# Fitting a nanobody to a DUF167 protein

A glutamate juts from a helix of this target, right beside a phenylalanine and close to a short strand. The target is a DUF167 domain-containing protein from the Parcubacteria group, possibly just one domain of it. All structures and binding effects here came from computation, not measurement.

Target sequence: MKEYRIKVLAEQKRESVERARDGRLLVSVNAKRVEGRANERARGLVAEFLSVPVCDVSIVRGHNLPTKTIRVRTA

Starting nanobody: QVQLVESGGGLVQAGGSLRLSCAASGYTSSILSMGWFRQAPGKEREGVAAMLWKSGVELYADSVKGRFTISRDKGKNTVYLQMDSLKPEDTATYYCAARVRDSSGRLVIHWGQGTQVTVSS

Predicted starting complex, target first:
């Protein structure tokens, strides 16, 4: 298991994944900030960025906050 | 197997533009991302731009943001790199790369042969 700190920016025109200077991943999503939609889209982008299945990526802290902790199952 | 063919390199004056193309063939359904790396003599190969194949998200090195644009024709499994406002420090061999998952589940990178880009002052 490996953990990542990420910051999710919802309702963005362009989607992106970038590494910030403080080591967090900055994840911009076009999803609305409602009903877990931004969180689900962020999981998808992080999974694709890390080349892992989305089912191996979970948000373990900060579900309702912009800064979240992601846990990635490693083989 | 995935095979990659680049084209579009050449000699251009500073401030000029070039467009690189890279077509993928073979088992392209296994492609996770496609993009461009570059290497100048005596330097490490470095990532320039990439596109995540499922989402279409574009990734850029800081040194090329705002000047280079990656794009694709998904139906032709082709990526393009539009390089504008070229500088002499952009001079390098540019390699198309595809990240794929092989039949054993390992992540591998397939490389094109490289195309030379030379930017004169």
């Amino acid at each position: 298991m490996k953990e990542y700190r990420i910051k999710v920016l919802a309702e963005q025109k362009r989607e992106s994944v970038e590494r910030a200077r403080d080591g967090r991943l900055l994840v911009s999503v076009n999803a609305k900030r409602v009903e877990g939609r931004a969180n689900e889209r962020a999981r998808g982008l992080v999974a694709e960025f890390l080349s892992v299945p989305v089912c191996d990526v979970s948000i373990v802290r900060g579900h309702n906050l912009p800064t979240k902790t992601i846990r990635v199952r490693t083989a | 197997q995935v095979q990659l063919v680049e084209s579009g390199g050449g000699l251009v004056q500073a401030g000029g533009s070039l467009r690189l193309s890279c077509a993928a063939s073979g088992y392209t359904s296994s492609i996770l991302s496609m993009g461009w790396f570059r290497q100048a003599p005596g330097k490490e190969r470095e990532g320039v731009a990439a596109m995540l194949w499922k989402s279409g998200v574009e990734l850029y090195a800081d040194s090329v943001k705002g000047r280079f644009t990656i794009s694709r024709d998904k139906g032709k499994n082709t990526v393009y790199l539009q390089m504008d406002s070229l500088k002499p420090e952009d001079t390098a061999t540019y390699y198309c790369a595809a990240r794929v998952r092989d039949s054993s589940g390992r992540l591998v990178i397939h490389w094109g042969q490289g195309t030379q880009v030379t930017v004169s002052s």

Numbering runs sequentially along each chain, without an antibody scheme. The binder's CDR2 began against the target's helix at E48 and F49 and its strand at E15 and S16, while CDR3 reached target S51. Each design was made from the running best and compared with it.

## S33M

The binder's S33, in CDR1, had no consistent contact with the target. Methionine gave a better predicted binder, which became the running best. M33 only grazed target F49, so a little extra nonpolar cover for that ring is a tentative explanation.

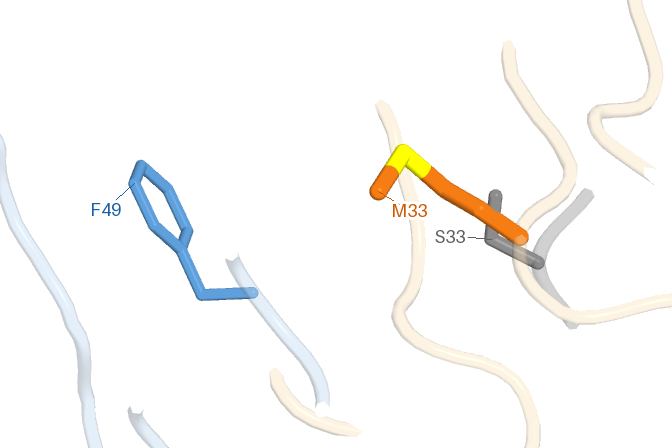
S33M near target F49, with the old side chain gray, the new one orange and target residues blue. These views use one predicted model apiece and draw its polar contacts as dashes; only those that persist from model to model count as bonds in the text.

## R101L

In CDR3, R101 hydrogen-bonded to the backbone of target S51. The replacement was computed to be unfavorable, and arginine stayed. Leucine made no lasting contact, probably because it lacks both arginine's reach and its hydrogen-bond donors.

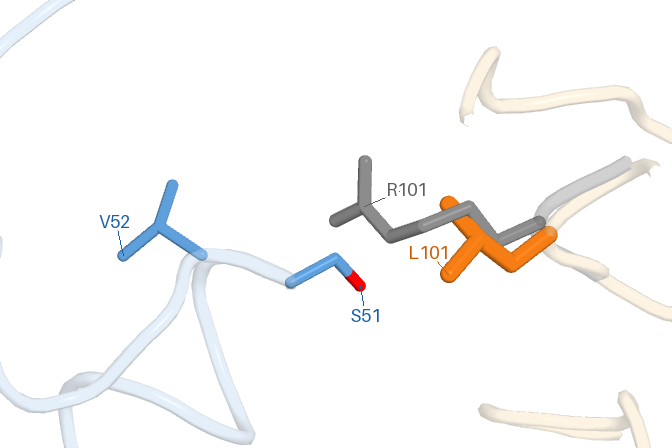
R101L with target S51 and V52.

## E58T

E58, in CDR2, formed a salt bridge with target R14. Threonine was predicted to be harmless but no improvement, so it was not kept. It brushed target E15, S16 and V17, and the even result suggests that the salt bridge was worth little.

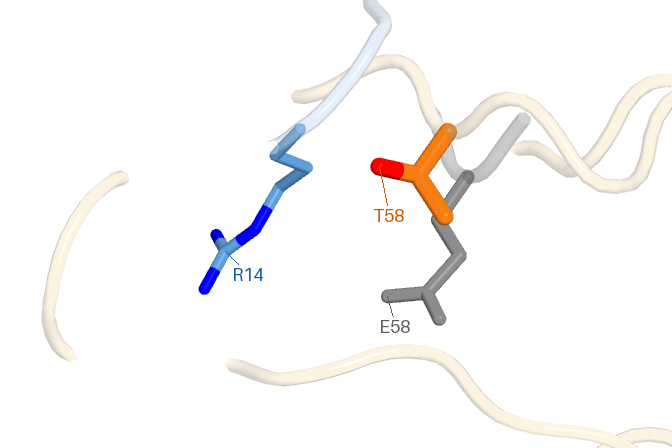
E58T beside target R14.

## L59K

Next along CDR2, L59 rested against target F49. Lysine was strongly disfavored by the calculation and was dropped. No reliable pose emerged, perhaps because a charge was costly to bury in this nonpolar spot.

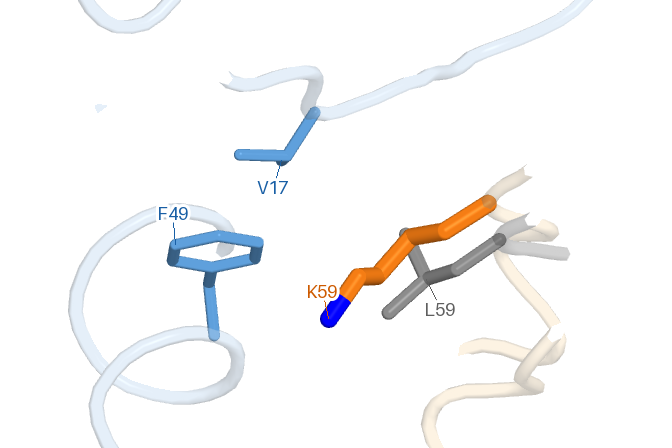
L59K with target V17 and F49.

## V57A/L59A

Two CDR2 side chains shrank together: V57, which lay against target E15 and S16, and L59, which met F49. The pair was predicted to be helpful and joined M33 in the running best.

A57 still touched E15, and A59 lightly met V17 and E18. Between them, the backbone of binder E58 gained hydrogen bonds to the backbones of target E15 and V17. Less bulk may have let the two chains pair like sheet strands, though neither alanine can be credited alone.

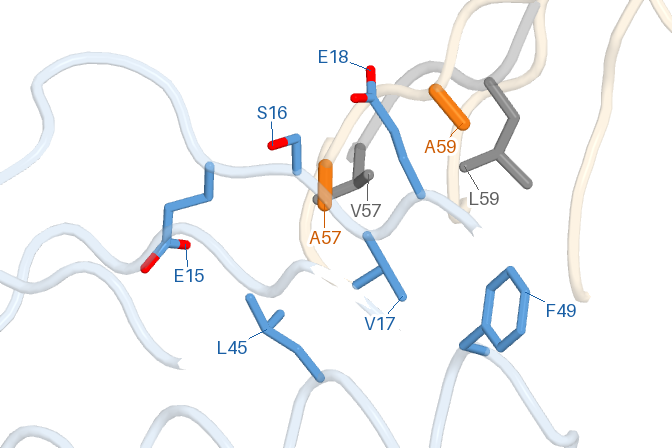
V57A/L59A with target E15 to E18, L45 and F49.

## S55N

The CDR2 residue S55 hydrogen-bonded to target E48 through both backbone and side chain. Asparagine was expected to reduce affinity sharply, so serine stayed. The variant had no dependable pose; its larger amide may not fit where the small hydroxyl did.

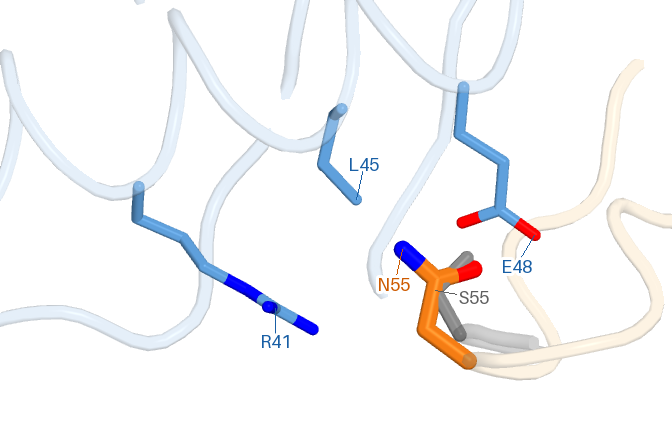
S55N overlaid on the earlier pose, with target R41, L45 and E48.

## E58F

Binder E58 now had its salt bridge to target R14 plus backbone bonds to E15 and V17. Phenylalanine was favored by the calculation and was carried forward.

The backbone bonds survived, the ring lay against R14, E15 and S16, and binder A57 gained contact with S16. An aromatic face can cover the nonpolar stems of charged side chains, which plausibly outweighed an exposed salt bridge.

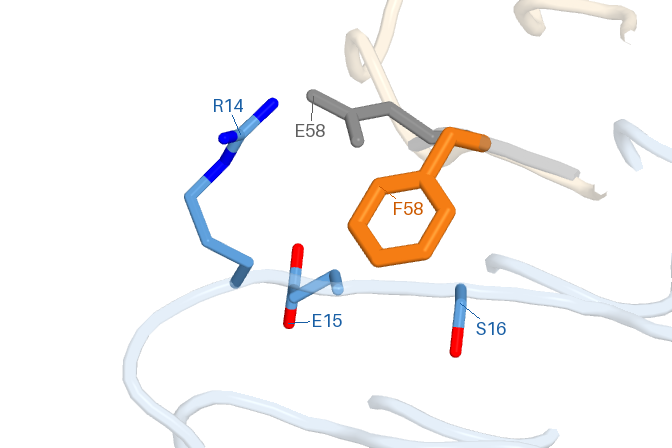
E58F against target R14, E15 and S16.

## F58T/A59L

This design replaced F58, with its ring on target R14, E15 and S16, and A59, which now sat against E18. It was a poorer predicted binder and was set aside.

T58 kept only the backbone bonds, while L59 met V17 and F49. Binder A57 lost S16, and framework Y60 lost a backbone hydrogen bond to target E18. The missing ring, the added bulk or both could be responsible.

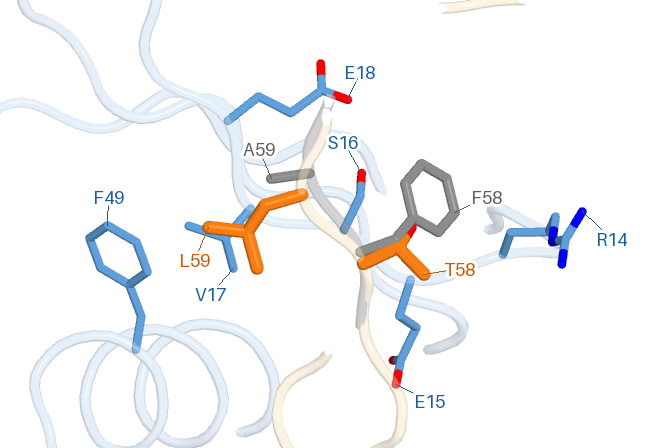
F58T/A59L with target R14 to E18 and F49.

## L52Q

The binder's L52, in CDR2, nestled against target E48 and F49. Glutamine was computed to be highly unfavorable, and leucine remained. The complex could not be placed with confidence, likely because a polar amide suits the F49 ring poorly.

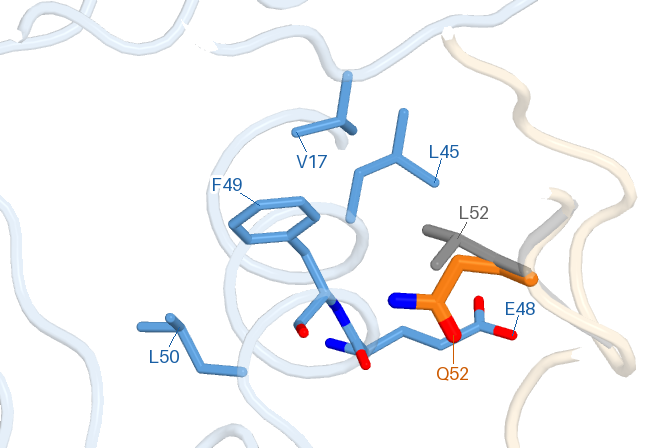
L52Q overlaid on the earlier pose, with target V17, L45, E48, F49 and L50.

## L32G/S55N

L32, in CDR1, skimmed target E48 and S51, while S55 held E48 by hydrogen bonds. Replacing both was predicted to be very harmful, and neither change was kept. No convincing pose was found. S55N had already done this alone, so the glycine's effect is unknown.

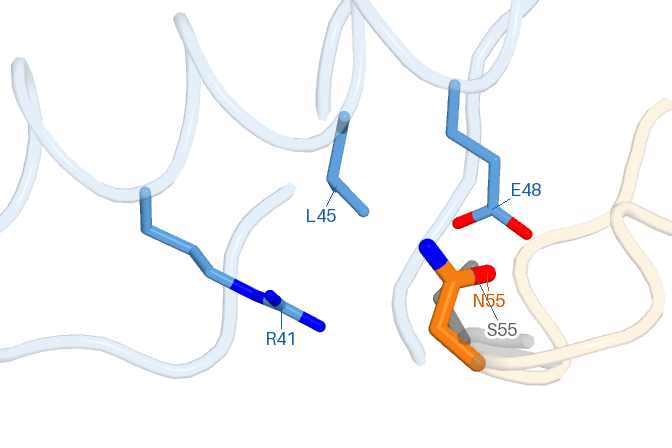
The S55N replacement overlaid on the earlier pose, with target R41, L45 and E48.

## F58Q

The F58 ring covered target R14, E15 and S16. Glutamine made a far poorer predicted binder and was discarded. It hydrogen-bonded to R14 and preserved the backbone pairing, but binder A57 lost S16. One polar bond apparently could not replace the ring's broad contact.

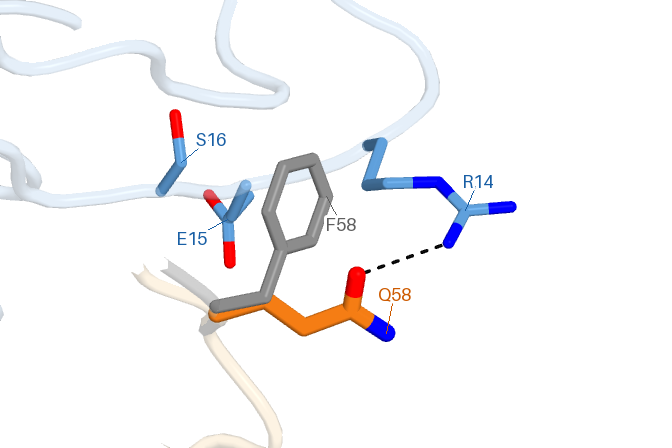
F58Q with target R14, E15 and S16.

## F58L/L107E

Here F58, lying along target R14 to S16, changed together with CDR3's L107, which leaned on target S51. The calculation strongly disfavored the pair, leaving the running best unchanged. With no trustworthy pose, the loss of the ring cannot be separated from the new charge in CDR3.

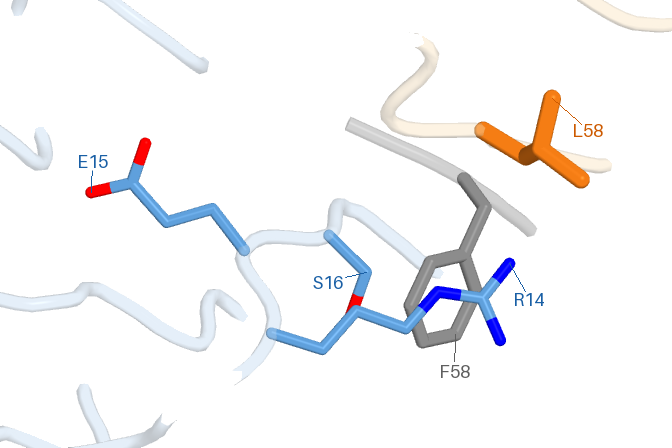
The F58L replacement with target R14, E15 and S16.

## M51F

The binder's M51, in CDR2, only just reached target R14. Phenylalanine was expected to reduce affinity and was not adopted. It found no stable contact, and binder A57 lost target S16. The ring may have nudged CDR2, but the contacts leave the cause unclear.

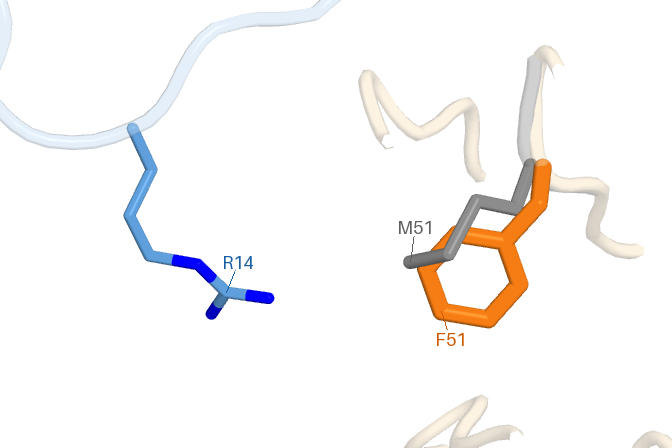
M51F near target R14.

## S55N

Binder S55, with its two kinds of hydrogen bond to target E48, was again changed alone, now with F58 present. The replacement was predicted to be severely harmful and was dropped. Once more the pose was uncertain, so the ring's added contact did not appear to compensate.

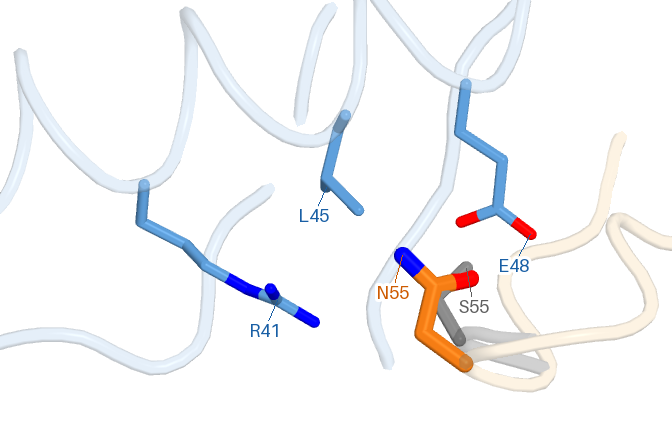
S55N beside target R41, L45 and E48, superimposed on the earlier pose.

## F58R/A59I

F58 lay over target R14 to S16, and A59 touched E18. Their joint replacement was computed to be very unfavorable and was not retained.

R58 kept the backbone bonds but put a positive charge near target R14. I59 met F49 and binder A57 shifted from S16 to L45, while Y60 lost its bond to E18. Repulsion and crowding may both have contributed.

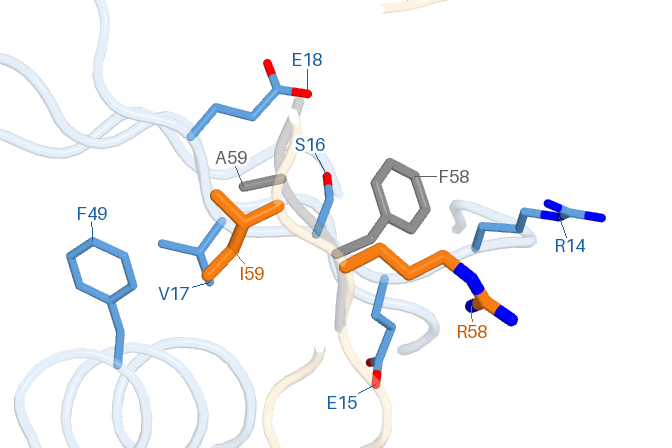
F58R/A59I with target R14 to E18 and F49.

## L52S

Binder L52 sat against target E48 and F49. With serine there, the design was a much poorer predicted binder, and leucine stayed. No pose was well supported. Since both a long and a short polar residue fared badly, this position probably needs nonpolar bulk.

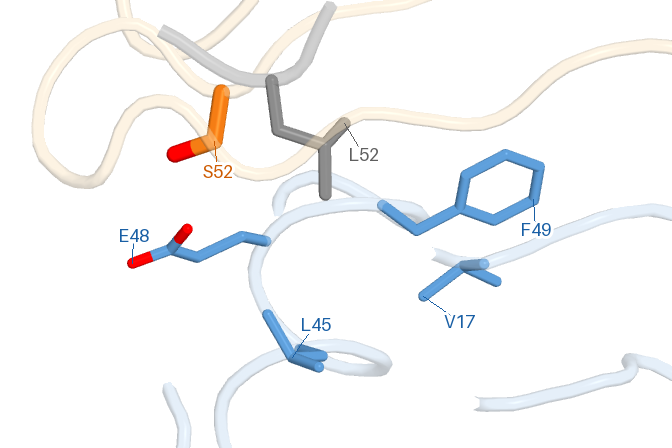
L52S with target V17, L45, E48 and F49.

## F58N

This design exchanged the F58 ring, on target R14, E15 and S16, for a short amide. It was heavily disfavored by the calculation and was set aside. N58 hydrogen-bonded to R14 and kept the backbone pairing, but binder A57 lost S16 and Y60 lost E18. As with glutamine, polar bonding seemed a weak substitute for aromatic packing.

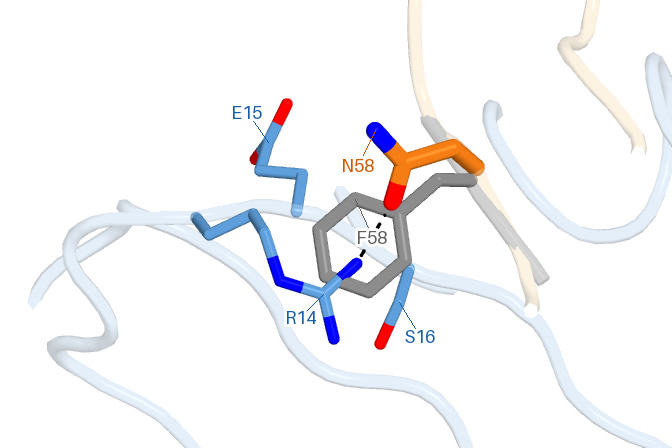
F58N with target R14, E15 and S16.

## K54Y

In CDR2, K54 hydrogen-bonded to target E48 through its backbone. Tyrosine was expected to reduce affinity greatly, so lysine remained. There was no credible pose, and a backbone contact alone does not explain why. Lost charge attraction or a distorted loop are possibilities.

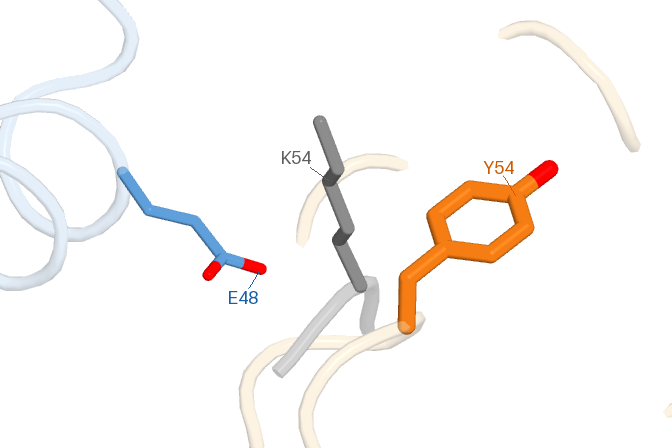
K54Y overlaid on the earlier pose, with target E48.

## What this target wants

The best design overall carried S33M/V57A/E58F/L59A. It was a far better predicted binder than the start, with a confidently modelled interface.

Final nanobody: QVQLVESGGGLVQAGGSLRLSCAASGYTSSILMMGWFRQAPGKEREGVAAMLWKSGAFAYADSVKGRFTISRDKGKNTVYLQMDSLKPEDTATYYCAARVRDSSGRLVIHWGQGTQVTVSS

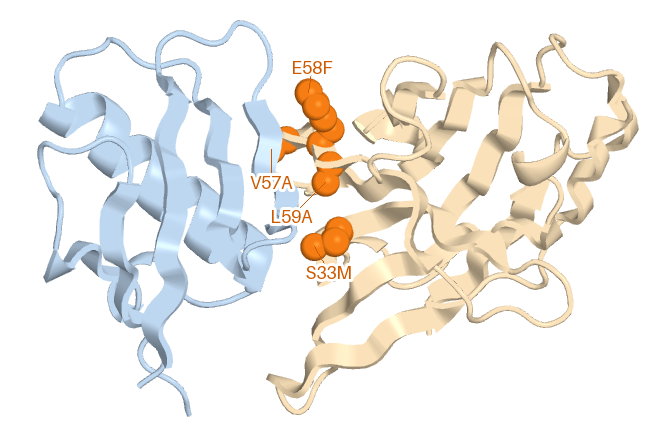
The whole final complex, with the target pale blue, the binder pale orange and the changed side chains as orange spheres.

At the helix, the predictions favor keeping the binder's W53, K54 and S55, whose backbones hydrogen-bond to target E48, with serine adding its hydroxyl. Target F49 is best met by nonpolar side chains: leucine at binder position 52 and, more peripherally, methionine at 33.

Along the strand, they favor small residues at binder positions 57 and 59 around an aromatic ring at 58, whose backbone pairs with target E15 and V17. Binder Y60 and K65 hold target E18 through a backbone hydrogen bond and a salt bridge. In CDR3, R101 is favored over leucine for bonding to the backbone of target S51, alongside hydrogen bonds from R99 to F49 and S51 and packing from L107.

The calculations argue against polar residues at binder position 52, asparagine at 55, amides in place of the ring at 58, lysine at 59, and the aromatic replacements tried at 51 and 54.